# Side chains at the interface of a minibinder and an MPN domain

The target was an MPN domain-containing protein from Planctomycetota.

Target sequence: MLVISAQAVAKIIEEAQRAYPHEGCGMLVGRREGEDFVVTEAPTAANENTDRPKVWYDLSPEDQLRISRDAQKRGLDVIGYYHSHPDHPAAPSEGDRSRAFGSFVYVIASVEKGKYKVMTAWTLDDEMAFPEHTAKFTRVEIK

Starting minibinder: MSPRERMLRILRRMLRMAERSGRRGEAHRAFVREYLQTFGLKPIPPGLSEAEARELIEEVVAEA

In silico complex, binder last:
């Protein structure tokens, strides 16, 4: 399950709409609580890249570490990623699947004609059960 | 697949994300180590201790 704060939701929507007609992206900061992802913050890394990342997995490793260090100073962790789909459904692509890790939650927000419509959350199935890395995304309930 | 093999597979895929740093030599390996320790230890596959997982990170760093 994904439990997400109103602050983090607002940040995801803001970044998704700001980036339109391009993809927005960032990281999800919070804690794992059992099998639940408890997200309290959604910092963006897109502003720090002169070549804007077009997909979440092109986020620079330096930006990812900076966000993680900042989170750890506050007793939190990076537990996932988010990105937006301008004028497309909130569903993961094959590129999203092939680059995902089972330890993270992935949020996708759809933006239609510049306005946020819906967000969805996904986890990757146990990737070690799929030797060729053909594991699939499973929809996660958002609360 | 054994817990060690599972962890190594995950870490090697994560290495691909870290390799874009532009650093070389020991600076690159130090960066990769920090990246893998930050993102590759949460969670650790069942059947491995944290100490064992950290040893596997060093194996992957040596490949960097």
């Amino acid at each position: 399950m994904l439990v997400i704060s109103a602050q983090a939701v607002a940040k995801i929507i803001e970044e998704a709409q700001r980036a339109y007609p391009h993809e927005g992206c960032g990281m999800l900061v919070g804690r794992r609580e059992g099998e639940d992802f408890v997200v309290t913050e959604a910092p963006t890394a897109a502003n720090e890249n002169t070549d804007r990342p077009k997909v979440w997995y092109d986020l620079s490793p330096e930006d990812q570490l900076r966000i993680s260090r900042d989170a750890q100073k506050r007793g939190l962790d990076v537990i996932g990623y988010y990105h937006s789909h301008p004028d497309h459904p909130a569903a993961p692509s094959e590129g999203d699947r092939s680059r995902a890790f089972g330890s993270f939650v992935y949020v996708i927000a759809s933006v239609e004609k510049g306005k946020y419509k819906v967000m969805t959350a996904w986890t990757l199935d146990d990737e070690m059960a799929f030797p060729e890395h053909t594991a699939k995304f499973t929809r996660v309930e958002i609360k | 697949m054994s817990p060690r093999e599972r962890m190594l597979r995950i870490l090697r895929r994560m290495l691909r994300m870290a390799e874009r740093s532009g650093r070389r030599g020991e600076a690159h390996r130090a960066f990769v180590r920090e990246y893998l320790q930050t993102f590759g230890l949460k969670p650790i596959p069942p059947g491995l201790s944290e100490a064992e997982a950290r040893e596997l990170i060093e194996e992957v760093v040596a490949e960097a």

All structures and outcomes here were computed, so they reflect predictions and not measured affinities.

## Around target Phe101

The first mutant, Arg13→Asn + Met14→Tyr, was predicted to impair binding relative to the starting design. Binder Arg13 had hydrogen-bonded to the backbone of target Ser98 and Ala100 and rested against Phe101, whereas the shorter Asn met only target Pro131. Tyr14 kept the methionine's contact with target Phe101. The lost hydrogen bonds were a plausible cause, although neither mutation was tested alone.

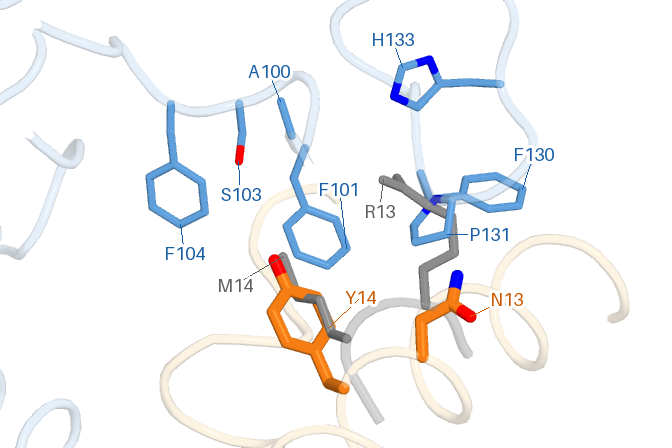
Arg13→Asn + Met14→Tyr near target Ala100, Phe101 and Pro131, with old side chains gray, new ones orange and target residues blue. These views use one predicted model apiece and draw its polar contacts as dashes; the text goes by what most predictions agree on, which may be fewer bonds.

Met17→Arg + Pro43→Leu was predicted to be advantageous and became the working design. Like methionine, Arg17 lay against target Phe101, but it also reached Tyr57 and hydrogen-bonded to the backbone of Arg99. In the loop after the binder's second helix, Leu43 exchanged proline's contact with target Ser103 for the rings of Phe101 and Phe104, natural partners for a nonpolar side chain. Either mutation could have supplied the gain.

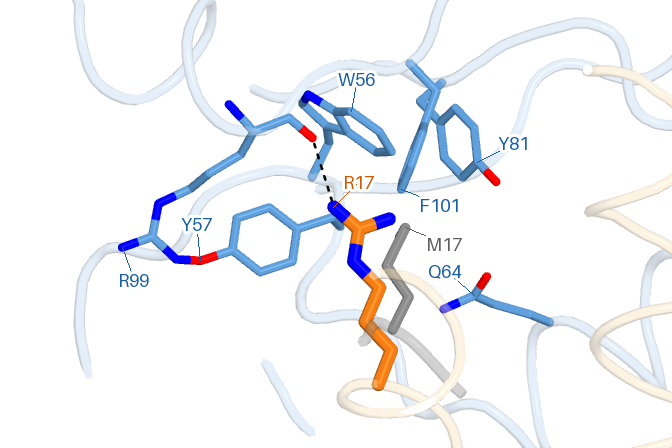
Met17→Arg beside target Tyr57, Arg99 and Phe101.

Leu43→Lys was predicted to impair binding severely. Lysine gained a salt bridge to target Glu127 and a hydrogen bond to the Gly102 backbone, and still touched Phe101, but left Phe104. New polar contacts apparently could not replace leucine's fit against the aromatic pair.

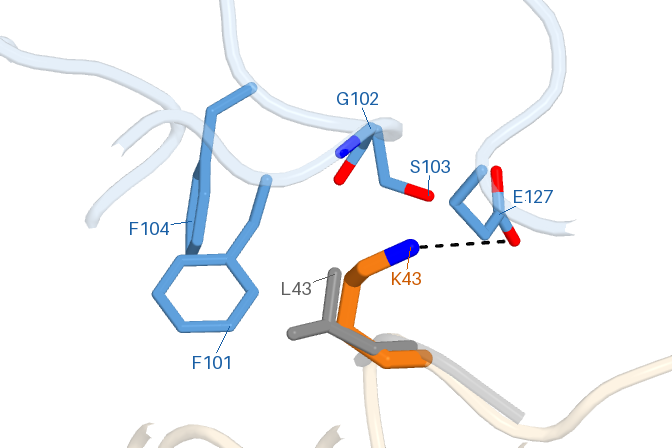
Leu43→Lys among target Phe101, Gly102, Phe104 and Glu127.

## The target's Pro61 helix and its surroundings

For Tyr35→Gln + Pro45→Asp, the prediction was a large loss of binding. From the binder's second helix, Tyr35 had covered target Pro61, Gln64 and Leu65 and hydrogen-bonded to Gln64. Glutamine bonded to the Pro61 backbone but lost Gln64, while Asp45 picked up target Met128. Removing the broad ring may have been costly, as may placing a carboxylate near target Glu127.

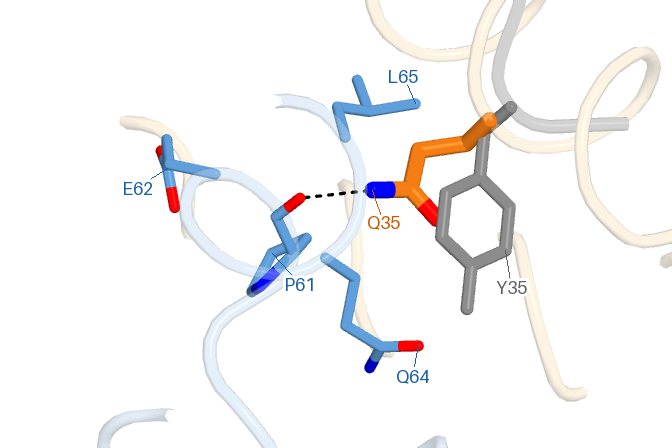
Tyr35→Gln facing target Pro61, Gln64 and Leu65.

Arg9→Thr + Arg17→Tyr was predicted to be tolerated, and the working design stayed as it was. Thr9 gave up most of arginine's contact with target Phe130 and Pro131, and Tyr17 retained only target Phe101. Neither arginine appeared indispensable.

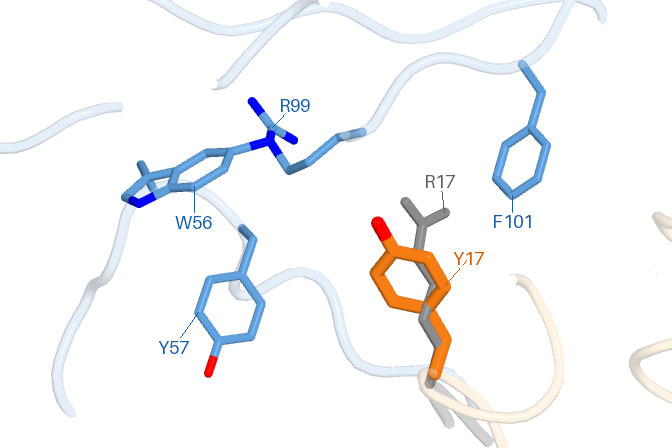
Arg17→Tyr near target Tyr57, Arg99 and Phe101.

Arg17→Lys + Phe39→Ile was predicted to be damaging. Lys17 moved away from target Phe101 toward Tyr57, Asp58 and Pro61. Binder Phe39 had spanned target Met27, Gln64, Leu65, Ser68 and Val78, of which isoleucine reached only Gln64. The smaller side chain probably left this patch underfilled, though the lysine may have shared the blame.

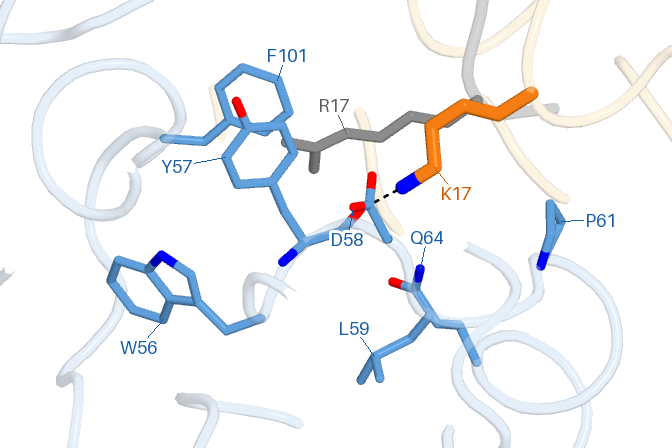
Arg17→Lys with target Tyr57, Asp58, Pro61 and Phe101.

Predicted binding was essentially unchanged by Arg17→Glu + Pro45→Leu, which was not kept. Glu17 traded arginine's contacts for a salt bridge with target Arg99, and Leu45 settled against target Met128. That the pair could include a charge reversal suggested that position 17 did not require a positive charge.

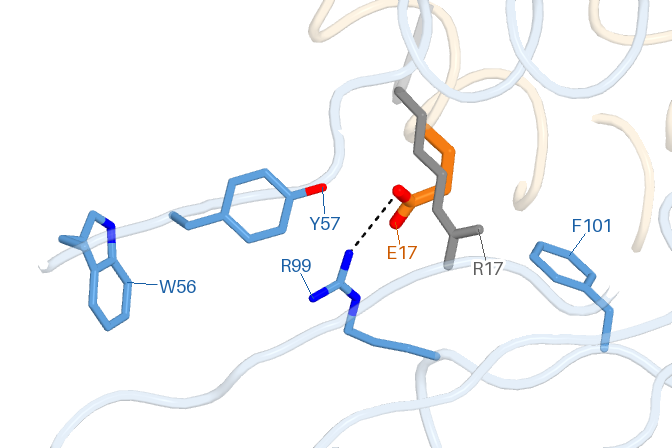
Arg17→Glu near target Arg99 and Phe101.

Phe31→Arg was predicted to impair binding. The phenyl ring on the binder's second helix had lain across target Pro61, Glu62 and Leu65. Arginine only grazed the latter two and formed no salt bridge with Glu62, and binder Tyr35 lost its hydrogen bond to target Gln64. This surface seemed to prefer nonpolar cover to a complementary charge.

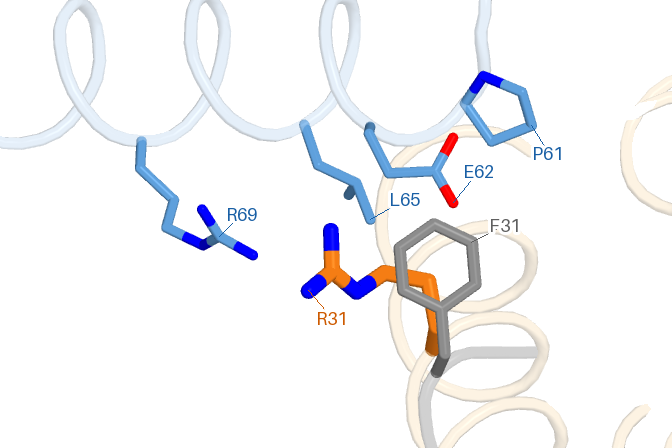
Phe31→Arg opposite target Pro61, Glu62 and Leu65.

Glu19→Arg + Ser21→Asn was predicted to improve binding and was carried forward. Neither side chain at binder position 19 made a lasting contact, and Asn21 merely brushed target Pro61 and Glu62. The contacts did not explain the gain.

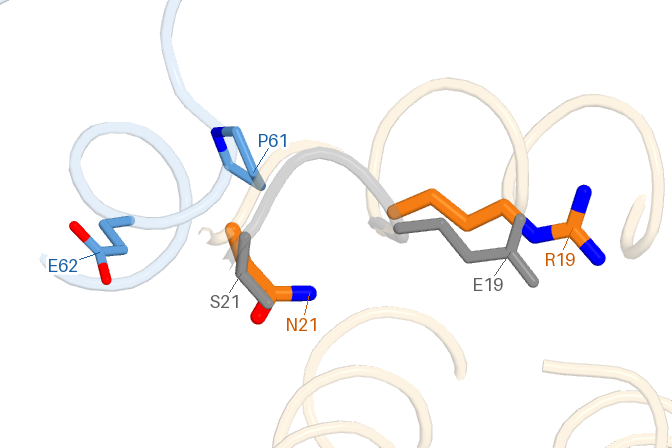
Glu19→Arg + Ser21→Asn near target Pro61 and Glu62.

## The binder's two helices

Arg13→Phe + Ala18→Pro was predicted to be highly damaging. Phe13 lay against target Arg99, Phe101 and Pro131 but could not make arginine's hydrogen bonds to the target backbone. Pro18 had no stable contact, and because proline lacks an amide hydrogen, it may have distorted the first helix. Binder Arg17 also lost its bond to target Arg99.

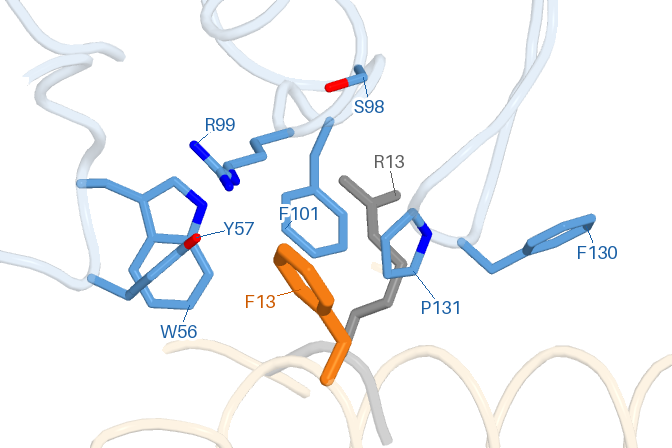
Arg13→Phe among target Ser98, Arg99, Phe101 and Pro131.

With Tyr35→Phe + Lys42→His, binding was predicted to suffer. Phe35 preserved the ring's packing but lacked the hydroxyl that had bonded to target Gln64. His42 stayed against target Phe104 and gained a backbone hydrogen bond to Ser103, but lost lysine's salt bridge to Asp77. Either polar loss could have mattered.

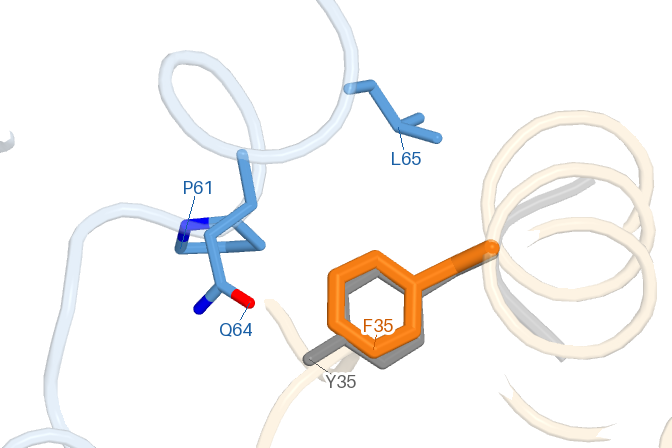
Tyr35→Phe against target Pro61, Gln64 and Leu65.

Arg6→Gln + Pro45→Trp was predicted to be neutral and was set aside. Gln6 replaced a salt bridge to target Glu127 with a hydrogen bond to the Met128 backbone. Trp45 and binder Pro46 both came to rest on target Met128, while binder Arg9 and Arg13 left target Phe130. Gains and losses may have cancelled.

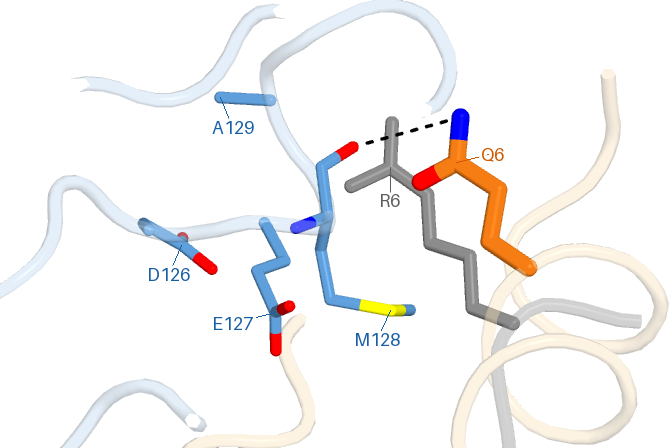
Arg6→Gln beside target Glu127 and Met128.

Arg9→Trp + Arg13→Gln was predicted to be tolerated, leaving the working design in place. Trp9 gave up a salt bridge to target Glu132 and spread over Met128, Phe130 and Pro131. Gln13 lost the bonds to target Ser98 and Ala100 and touched only Met128. Those bonds were evidently not essential in every setting, perhaps because the tryptophan compensated here.

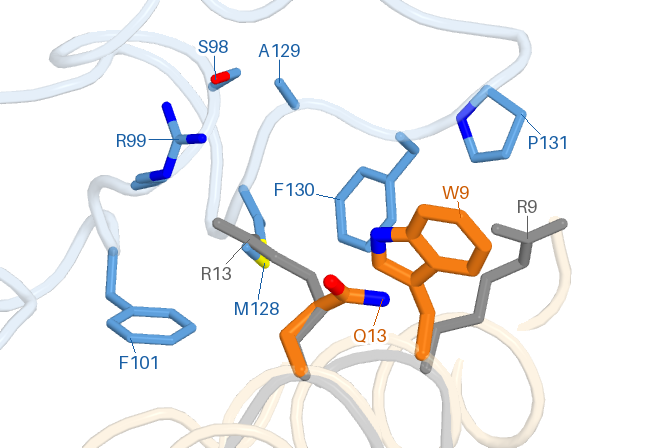
Arg9→Trp + Arg13→Gln near target Ser98, Phe101, Met128 and Phe130.

Arg17→Ile was predicted to improve binding, and it joined the working design. Isoleucine dropped the contact with target Trp56 and the hydrogen bond to Arg99, keeping only Phe101. A compact nonpolar group may have suited that ring better than a long, charged one near target Arg99. Since methionine and tyrosine had also touched the ring, contact alone did not explain the advantage.

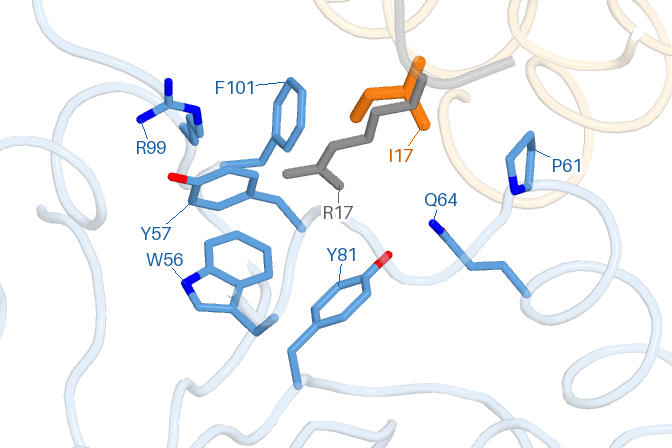
Arg17→Ile with target Trp56, Arg99 and Phe101.

Ile17→Pro + Asn21→Thr was predicted to impair binding sharply. Pro17 left target Phe101 and only skimmed Leu59, Pro61 and Gln64, while Thr21 leaned on target Glu62. Binder Arg13 also lost its hydrogen bond to target Ala100, consistent with proline disturbing the first helix, although the threonine's share was unknown.

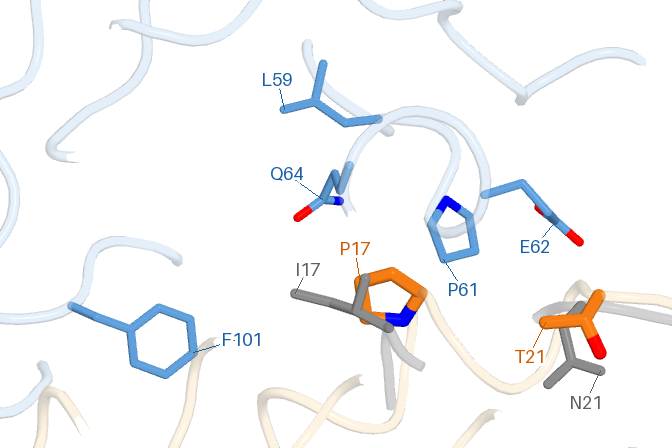
Ile17→Pro + Asn21→Thr near target Pro61, Glu62 and Phe101.

Phe31→His was predicted to be damaging. Histidine touched the same target residues, Pro61, Glu62 and Leu65, so the identity of its partners could not explain the result. As with arginine at this position, a more polar group probably made a poorer cover for proline and leucine.

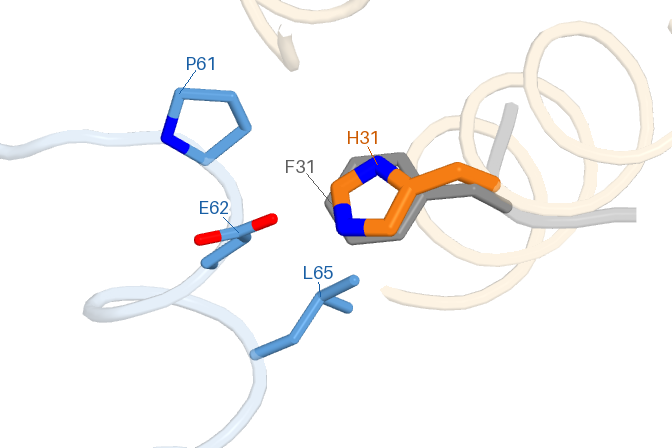
Phe31→His across target Pro61, Glu62 and Leu65.

## The acidic rim

Arg20→Asp + Lys42→Tyr was predicted to impair binding. Binder Arg20 and Lys42 had formed salt bridges with target Asp58 and Asp77, respectively. Asp20 barely reached target Pro61, and Tyr42 hydrogen-bonded to target Asp77 but left Phe104. The acidic edges seemed to favor positive partners, though the two mutations' effects were not separated.

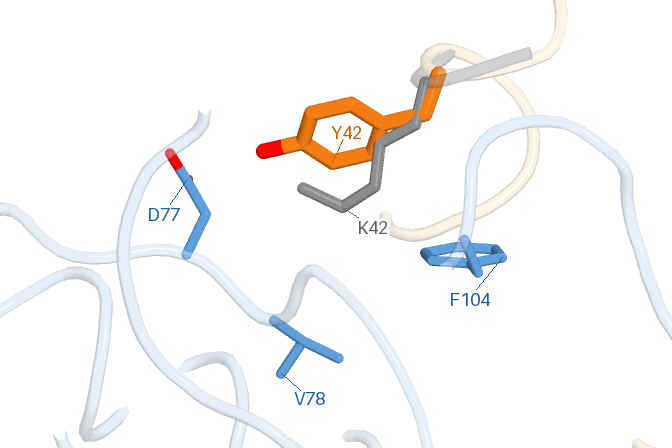
Lys42→Tyr beside target Asp77, Val78 and Phe104.

A large drop in predicted binding followed Ala18→Glu + Arg23→Ile. Glu18 pressed on target Pro61, which alanine had scarcely touched, and Ile23 lost arginine's salt bridge to target Glu62. Binder Arg20 also parted from target Asp58. Adding negative charge and removing positive charge near these acids was probably unfavorable.

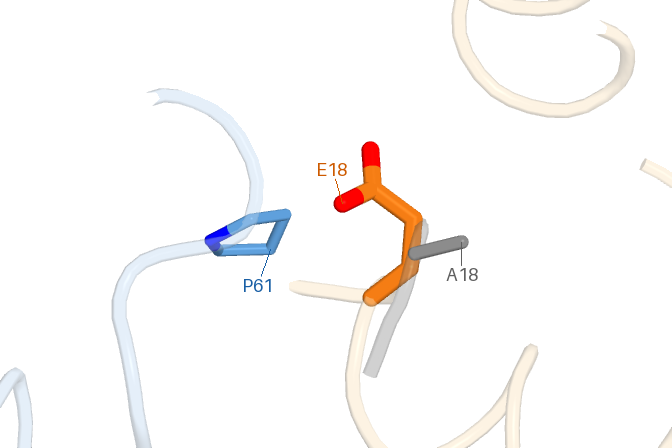
Ala18→Glu next to target Pro61.

Pro46→Arg made little difference to predicted binding and was not adopted. Proline had no persistent contact, and arginine only brushed target Glu127. This loop position seemed too peripheral for the added charge to matter.

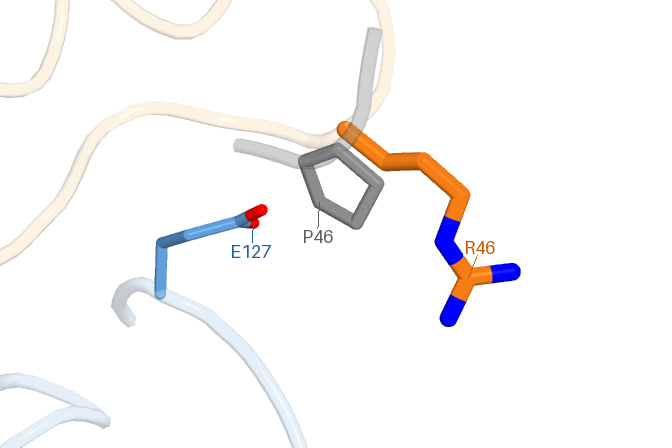
Pro46→Arg near target Glu127.

## What the target wants from a binder

The best design carried Met17→Ile + Glu19→Arg + Ser21→Asn + Pro43→Leu. It was predicted to bind far better than the starting design, with a confidently modelled interface.

Final minibinder: MSPRERMLRILRRMLRIARRNGRRGEAHRAFVREYLQTFGLKLIPPGLSEAEARELIEEVVAEA

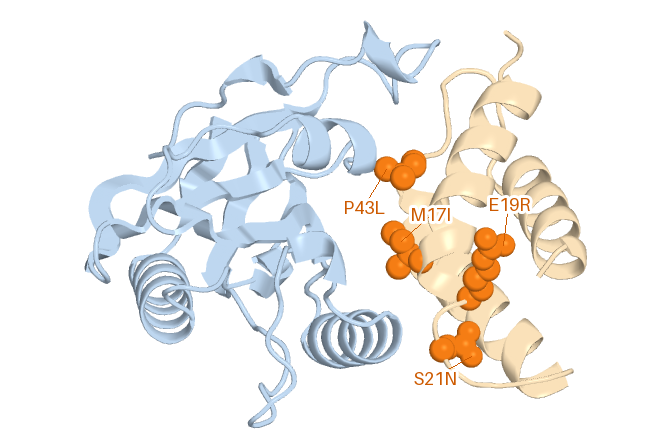
The final complex, with the target pale blue, the binder pale orange and side chains that differ from the start as orange spheres.

The predictions favored nonpolar cover for two target surfaces. Binder Ile10, Met14, Ile17 and Leu43 gathered around target Phe101, with Leu43 also reaching Phe104. Along the target's Pro61 helix, they favored aromatic rings at binder positions 31, 35 and 39. The evidence was most direct for Ile17, Phe31 and Leu43, each tested by a single mutation.

Around this core, the favored design kept binder Arg20, Arg23 and Lys42 opposite target Asp58, Glu62 and Asp77, and binder Glu34 opposite target Arg69. It also kept hydrogen bonds from Tyr35 to target Gln64 and from Arg13 to the target backbone, although Arg13 was replaceable in one pairing. Binder positions 6, 9 and 46 appeared permissive, and the benefit of Arg19 with Asn21 remained unexplained.

The predictions argued against polar or charged side chains at binder positions 31 and 43. Less directly, they argued against proline at 17 or 18, smaller side chains at 35 or 39, and loss of positive charge facing the acidic rim.